Nanobody substitutions against a RiboL-PSP-HEPN domain-containing protein

Target, from Actinomycetes (possibly one domain of the protein): MSTKLAAYEDFVNSTAELNLLLAVRPQSPLVPRADEAIQLENAVHRACLVLLVAHFEGFAKGALSEYVDEVCAVRPPARKVPPAFLELFTRDRIQEIASLPPGVDRVHRTRRLFTAFSALWDQERTIDPQVISSKILARQMTSLKPDVLRESFALIGIDDIIDSATLHLQDSGLSVRVDIKLEEIVNKRNLIAHGDYSVKPTSTDLEDYVKFFMAVGNAFSLCVVRAIEEACTLRPPV

Starting nanobody, numbered sequentially along the chain: DVQLQESGGGLVQAGGSLRLSCAASGSIFKNASMGWWRQAPGKEREFVARIGVKGSILLADSVKGRFTISIDSAENTLALQMNRLKPEDTAVYYCFAYNGGHYWGQGTQVTVSS

In silico complex, binder last:
Amino acid sequence: MSTKLAAYEDFVNSTAELNLLLAVRPQSPLVPRADEAIQLENAVHRACLVLLVAHFEGFAKGALSEYVDEVCAVRPPARKVPPAFLELFTRDRIQEIASLPPGVDRVHRTRRLFTAFSALWDQERTIDPQVISSKILARQMTSLKPDVLRESFALIGIDDIIDSATLHLQDSGLSVRVDIKLEEIVNKRNLIAHGDYSVKPTSTDLEDYVKFFMAVGNAFSLCVVRAIEEACTLRPPV
Amino acid sequence: DVQLQESGGGLVQAGGSLRLSCAASGSIFKNASMGWWRQAPGKEREFVARIGVKGSILLADSVKGRFTISIDSAENTLALQMNRLKPEDTAVYYCFAYNGGHYWGQGTQVTVSS
């Protein structure tokens, strides 16, 4: 399938601007001293790394949100989405009710829950957009840790997004373990965020990281488009 | 009432091009997933192309690199540009839109002669 996930297009555009900024920065006439020029260059590189990771995180959440948005618009039968996807949207309500003190009020809220949401589990019933939320799904992705990404994308039927991305990169000529390199880059971002000035990514490092995230993002996009196709491609009635 | 109307079908020689259009009444294309299906004689219906709610594009492998799907928001029309047409592309092409409701056009015939 030819694919063009909107969230991925946005991510690619964000990296193009980053590349342009890196190409221009070393020759600024506004920094007259050599030590200030080095400090500025390192600060720009650290900022670029933080922005790159943040843009990728926004992309990954956006990709999950696109799945929900398509399901809401298409309203497929419940059997077309993973059971874990459906369970997610009832779980928070169940936990909320379970936190109430025992009594008549908890019993009444439990009955209303099952009345309102039990139809979600009928395999032939079409998905009601009022019972699903892209915000709730995106919230499950709490970090860019590989296991968090695996769990988040499994909710939309992608068995192992990290292994899929590693295989995709290998097919593209990049012999890299995605879980290992992703953790490495994210850890550097975290050190920078905590004020560790010893983290000094070079322009070569940043070019490598941009290529890595663009390749991983493309792999994620292929998986998500396939998941949307599975859930949302409905045969015409006649 | 016809809510989606296709146009632009016809007879074309192999290697030629056609541009299909789908006009929507009202706000059918607002916040919609929209696209094209086709059905060749004696065959099952086949997905061709879709633009998602956020503008994501999906093309079937059989038309990848040859067909382009687009939306003209000002004219409220969905288009399918079909280049390098093959006899295998001969089918009735149906426009669809999903915006919480399900809308289908009447179909337009495309015939590609060898």

All structures and binding effects here come from computation, not measurement.

1. Problem: A variant changes the binder's framework-adjacent CDR2 residue leucine 59 to glutamine and, in CDR3, tyrosine 98 to glycine. Is predicted binding better, worse or tied? Solution: Much worse. In the starting design, Leu59 rests against target Ser2, while Tyr98 lies against target Val74 and hydrogen-bonds to the backbone of target Leu234. The variant has no reliable bound structure, and this pair alone cannot show which substitution is responsible. The start remains the working design.

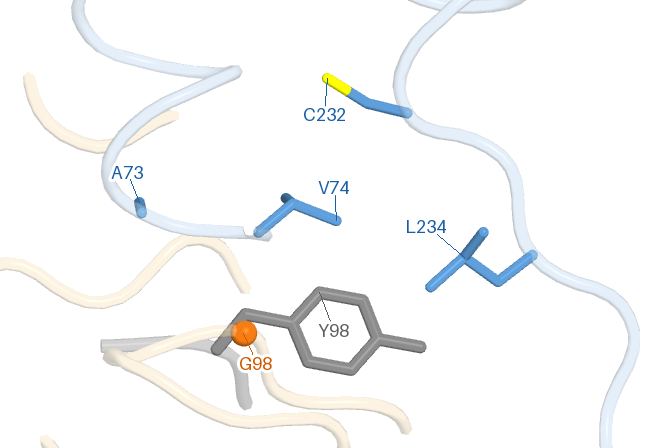
Tyrosine 98 to glycine, with the old side chain gray, the new residue orange, and target Ala73, Val74, Cys232 and Leu234 blue. In every panel, a dashed line is a polar contact in that particular model; the text counts only contacts that most of the models share.

2. Problem: Would histidine 102 to isoleucine, in CDR3, be worth keeping? Solution: No, predicted binding declines sharply. His102 hydrogen-bonds to the backbone of target Val74. Isoleucine has no polar side-chain atoms to do this and only grazes target Leu234, while binder Lys64 loses contact with target Ser2. The missing hydrogen bond is a likely cause, and histidine stays.

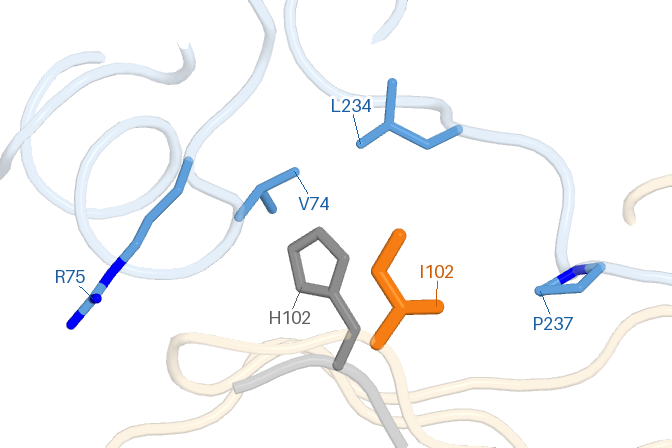
Histidine 102 to isoleucine, with target Val74, Arg75, Leu234 and Pro237.

3. Problem: Consider glycine 52 to leucine, in CDR2. Is it worth it? Solution: Probably, yes; a gain in binding is predicted. Gly52 hardly reaches target Glu70, whereas leucine nestles against both Glu70 and Ile228 of the target. It probably fills empty space between these helical residues, burying nonpolar surface. Binder His102 also gains contact with target Leu234, though some contacts elsewhere lapse. This variant becomes the working design.

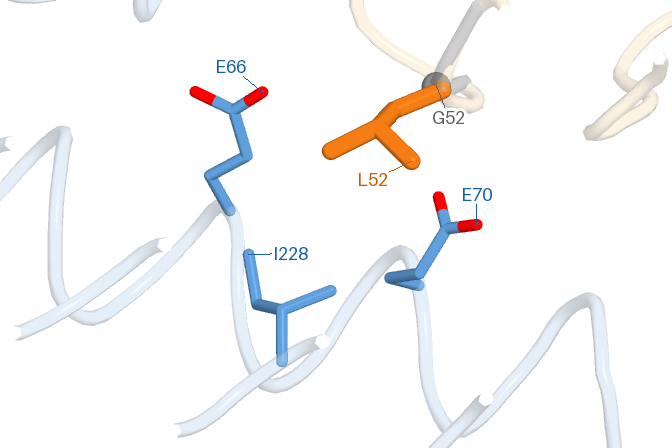
Glycine 52 to leucine, with target Glu66, Glu70 and Ile228.

4. Problem: Assess whether leucine 52 to proline, with glycine 100 to serine in CDR3, damages binding. Solution: It does; predicted binding suffers badly. No dependable complex emerges. Proline could restrict CDR2 and forfeit leucine's reach to target Ile228. Serine could disturb the backbone hydrogen bond between Gly100 and target Ala73. Either or both may be responsible, and neither is kept.

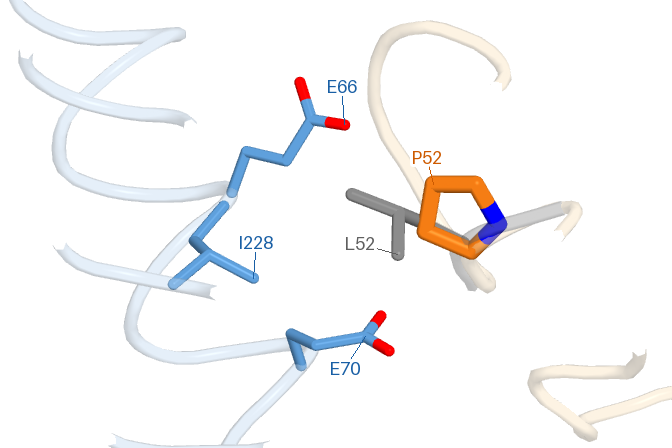
Leucine 52 to proline, laid onto the working design's pose, with target Glu66, Glu70 and Ile228.

5. Problem: Tag the variant combining lysine 30 to serine, in CDR1, with leucine 52 to glycine as better, worse or tied. Solution: Predicted binding is worse. Neither lysine nor serine at position 30 touches the target consistently. Glycine at 52 gives up target Ile228 and only skims target Glu70. Since this reverses variant 3, the missing leucine is the likelier cause. The working design stands.

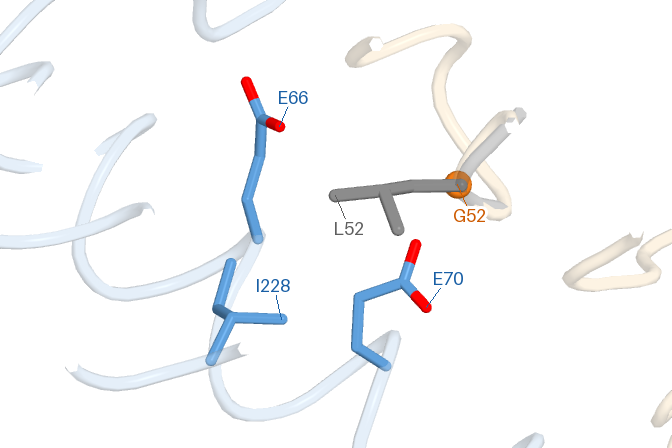
Leucine 52 to glycine, with target Glu66, Glu70 and Ile228.

6. Problem: If leucine 52 to glutamate were adopted, would it be worth keeping? Solution: No, predicted binding drops steeply. The variant cannot be placed on the target with confidence. Glutamate would bring a negative charge beside target Glu70 and nonpolar Ile228, so repulsion and the cost of burying a charge are plausible explanations. Leu52 stays.

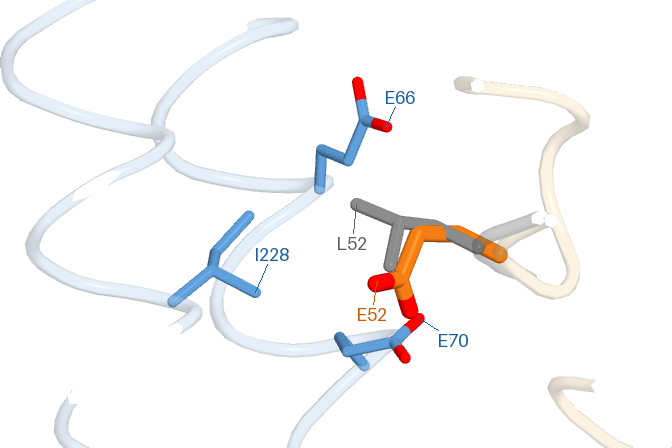
Leucine 52 to glutamate, laid onto the working design's pose, with target Glu66, Glu70 and Ile228.

7. Problem: What about serine 33 to aspartate, in CDR1, together with leucine 58 to glutamate, in CDR2? Solution: Probably not worthwhile; binding is predicted to fall a long way. Ser33 hydrogen-bonds to target Glu70, and Leu58 leans on target Met1 and Val225. The variant yields no trustworthy pose. One new acid would face another acid, and the second would occupy a nonpolar contact, so both may contribute. Both are discarded.

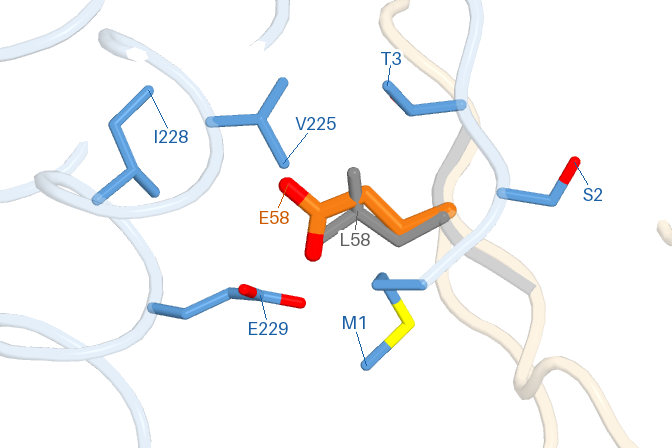
Leucine 58 to glutamate, laid onto the working design's pose, with target Met1, Thr3, Val225 and Glu229.

8. Problem: Assess whether isoleucine 57 to threonine, in CDR2, with glycine 100 to leucine harms binding. Solution: It does; predicted binding weakens. Thr57 keeps the backbone hydrogen bond to target Lys4 but loses the one to target Thr3. Leu100 loses glycine's backbone bond to target Ala73 and merely brushes target Arg75. Binder Tyr98 and His102 also lose contact with target Leu234, suggesting that CDR3 shifts. The two effects cannot be separated, and neither substitution is kept.

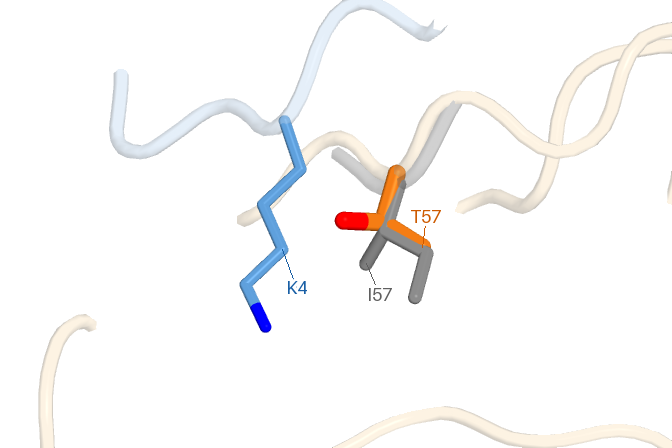
Isoleucine 57 to threonine, with target Lys4.

9. Problem: Is a variant with lysine 54 to arginine, in CDR2, and tyrosine 98 to alanine better, worse or tied? Solution: Predicted binding is better. Arg54 preserves lysine's salt bridge to target Asp69 and its contact with target Glu66, and also reaches target Ser65. Ala98 still touches target Val74 but leaves target Leu234. Binder framework Trp37 now lies against Leu234 and hydrogen-bonds to its backbone, perhaps because removing the tyrosine ring makes room. Neither substitution can be credited alone; both enter the working design.

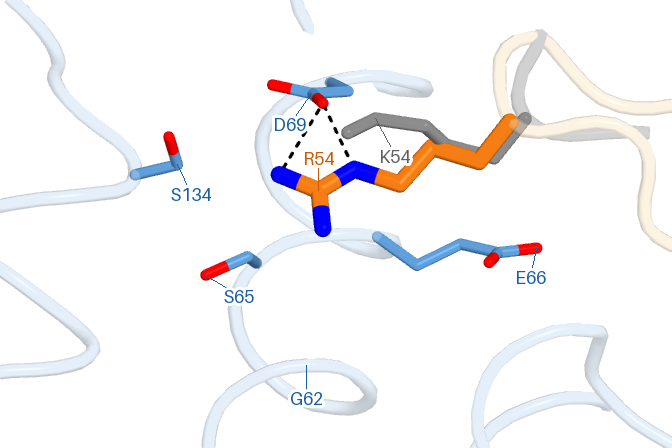
Lysine 54 to arginine, with target Ser65, Glu66 and Asp69.

10. Problem: Would leucine 52 to alanine, with leucine 59 to phenylalanine, be worth adopting? Solution: No, predicted binding declines greatly. Ala52 loses target Ile228 and scarcely meets target Glu70. Phe59 touches target Ser2 but lacks the backbone hydrogen bond that Leu59 makes to it in the working design. Binder Trp37 also loses its bond to target Leu234. Shrinking residue 52 probably hurts, though phenylalanine may share the blame. Both leucines stay.

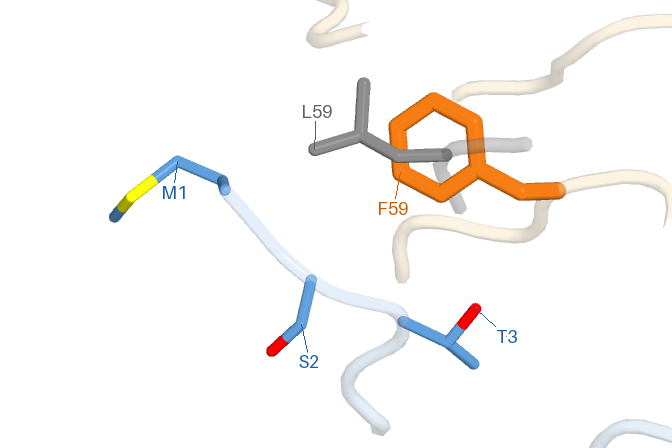
Leucine 59 to phenylalanine, with target Met1, Ser2 and Thr3.

11. Problem: Consider arginine 50 to histidine, in CDR2. Is it worthwhile? Solution: Probably not; a large fall in binding is predicted. Arg50 forms a salt bridge with target Glu70 and a hydrogen bond to the backbone of target Cys232. Histidine, shorter and mostly uncharged, makes no lasting target contact, and binder Trp37 loses its bond to target Leu234. Arginine's reach and charge both appear to matter, and it is retained.

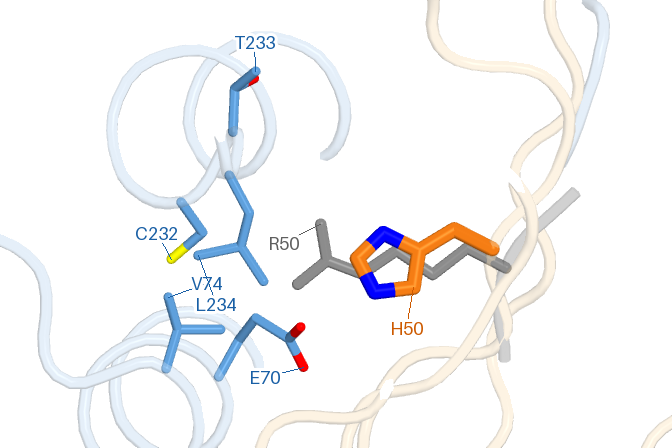
Arginine 50 to histidine, with target Glu70, Cys232 and Leu234.

12. Problem: Assess whether leucine 59 to glutamine, by itself, damages binding. Solution: It doesn't; predicted binding is about the same. Both residues hydrogen-bond to target Ser2 backbone to backbone, which may explain why the change matters so little. This points toward tyrosine 98 to glycine as the trouble in variant 1, although the surrounding design differed there. With no gain, Leu59 stays.

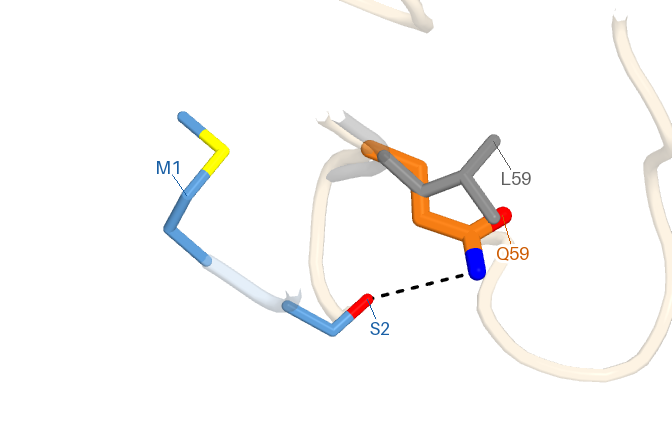
Leucine 59 to glutamine, with target Met1 and Ser2.

13. Problem: Tag serine 33 to asparagine plus glycine 100 to tyrosine as better, worse or tied. Solution: Predicted binding is far worse. The local contacts do not explain this: Asn33 still hydrogen-bonds to target Glu70, and Tyr100 keeps the backbone bond to target Ala73 while adding a hydrogen bond and packing with target Arg75. Elsewhere, however, binder Trp37 loses target Leu234 and binder Ala98 loses target Val74. One or both larger side chains may unsettle this region. Neither is adopted.

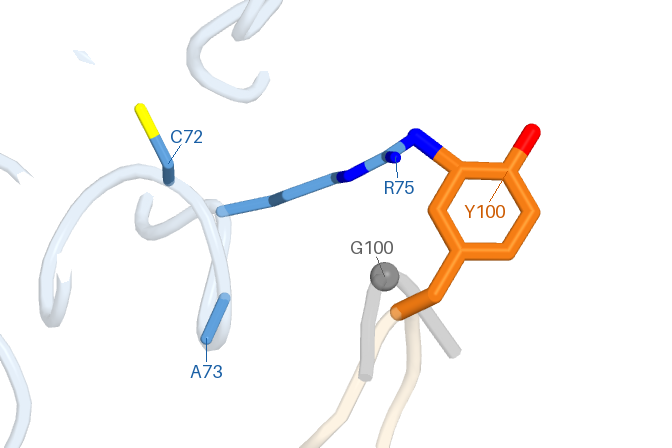
Glycine 100 to tyrosine, with target Cys72, Ala73 and Arg75.

14. Problem: If serine 33 to aspartate were adopted alone, would it be worth keeping? Solution: No, predicted binding declines. Asp33 touches target Glu70 and Val74, but replaces serine's hydrogen bond with a negative charge close to Glu70. Binder Arg50 also loses its salt bridge to that glutamate. The added acid probably disrupts the polar network around Glu70, so Ser33 stays.

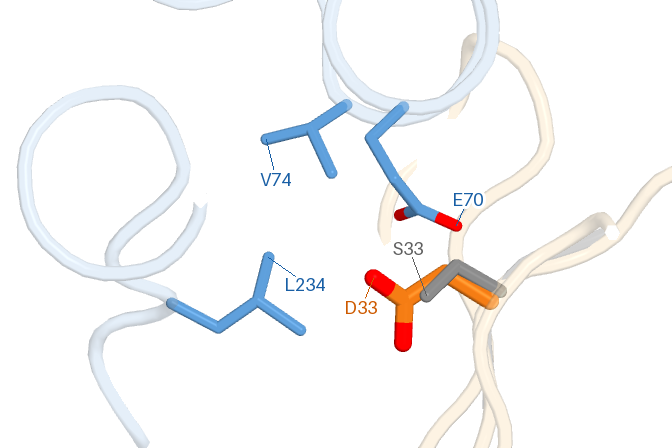
Serine 33 to aspartate, with target Glu70, Val74 and Leu234.

15. Problem: What about leucine 52 to valine? Solution: Probably not worthwhile; binding is predicted to fall. Valine keeps the contact with target Glu70 but loses target Ile228. Nonpolar character alone seems insufficient here: like glycine and alanine, valine appears too short to span the two. Leu52 is retained.

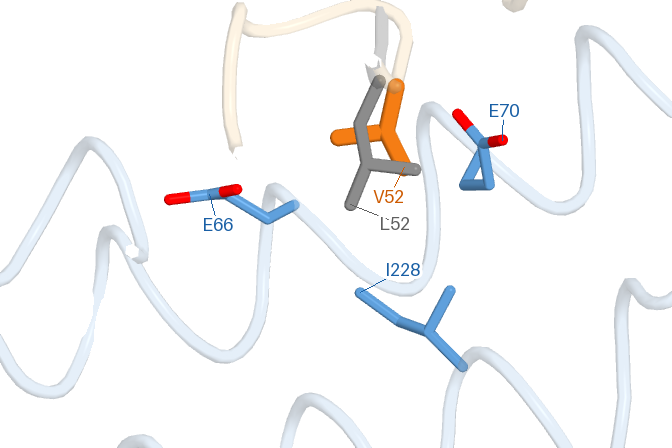
Leucine 52 to valine, with target Glu66, Glu70 and Ile228.

16. Problem: Assess whether leucine 58 to isoleucine damages binding. Solution: It doesn't; predicted binding holds steady. Isoleucine preserves the working design's contacts with target Thr3 and Val225 and adds one with target Met1, for no clear benefit. This site seems to accept either branched nonpolar shape. Leu58 stays.

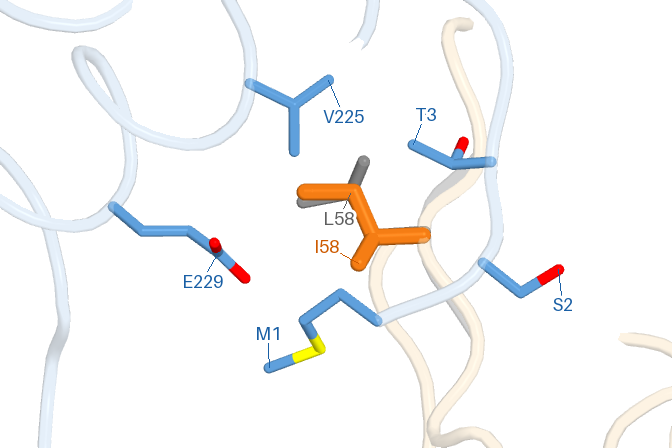
Leucine 58 to isoleucine, with target Met1, Thr3 and Val225.

The best design overall is variant 9, carrying glycine 52 to leucine, lysine 54 to arginine and tyrosine 98 to alanine. It has a confidently modelled interface and is predicted to bind far better than the start.

Final sequence: DVQLQESGGGLVQAGGSLRLSCAASGSIFKNASMGWWRQAPGKEREFVARILVRGSILLADSVKGRFTISIDSAENTLALQMNRLKPEDTAVYYCFAANGGHYWGQGTQVTVSS

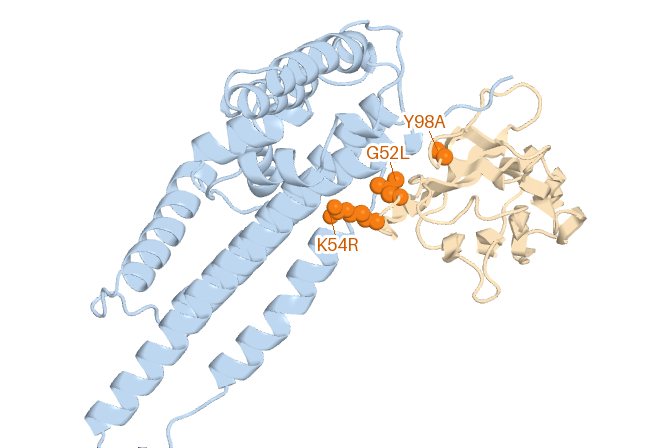
The final complex, with the target pale blue, the binder pale orange and the side chains that differ from the start as orange spheres.

Against this target, the predictions favor meeting the acidic helix around Glu66, Asp69 and Glu70 with positive charges and neutral hydrogen-bond donors. On the binder, that means arginine at 50 and serine at 33 for target Glu70, and a long basic side chain at 54 for target Asp69. Position 52 does best with leucine, which spans target Glu70 and Ile228, and position 58 suits leucine or isoleucine against target Val225.

In CDR3, the predictions favor histidine at 102 for its bond to the target Val74 backbone. Alanine at 98, tested only alongside Arg54, is compatible with binder Trp37 engaging target Leu234, while binder Arg45 and Trp104 hold the target's tail around Pro236. Binder position 59 bonds through its backbone and tolerates glutamine.

The predictions argue against acids at binder positions 33 and 52, shorter side chains at 50 and 52, and isoleucine at 102. Glycine is the safer choice at 100, although every replacement came with a second substitution. The same caveat applies to avoiding glutamate at 58 and glycine at 98.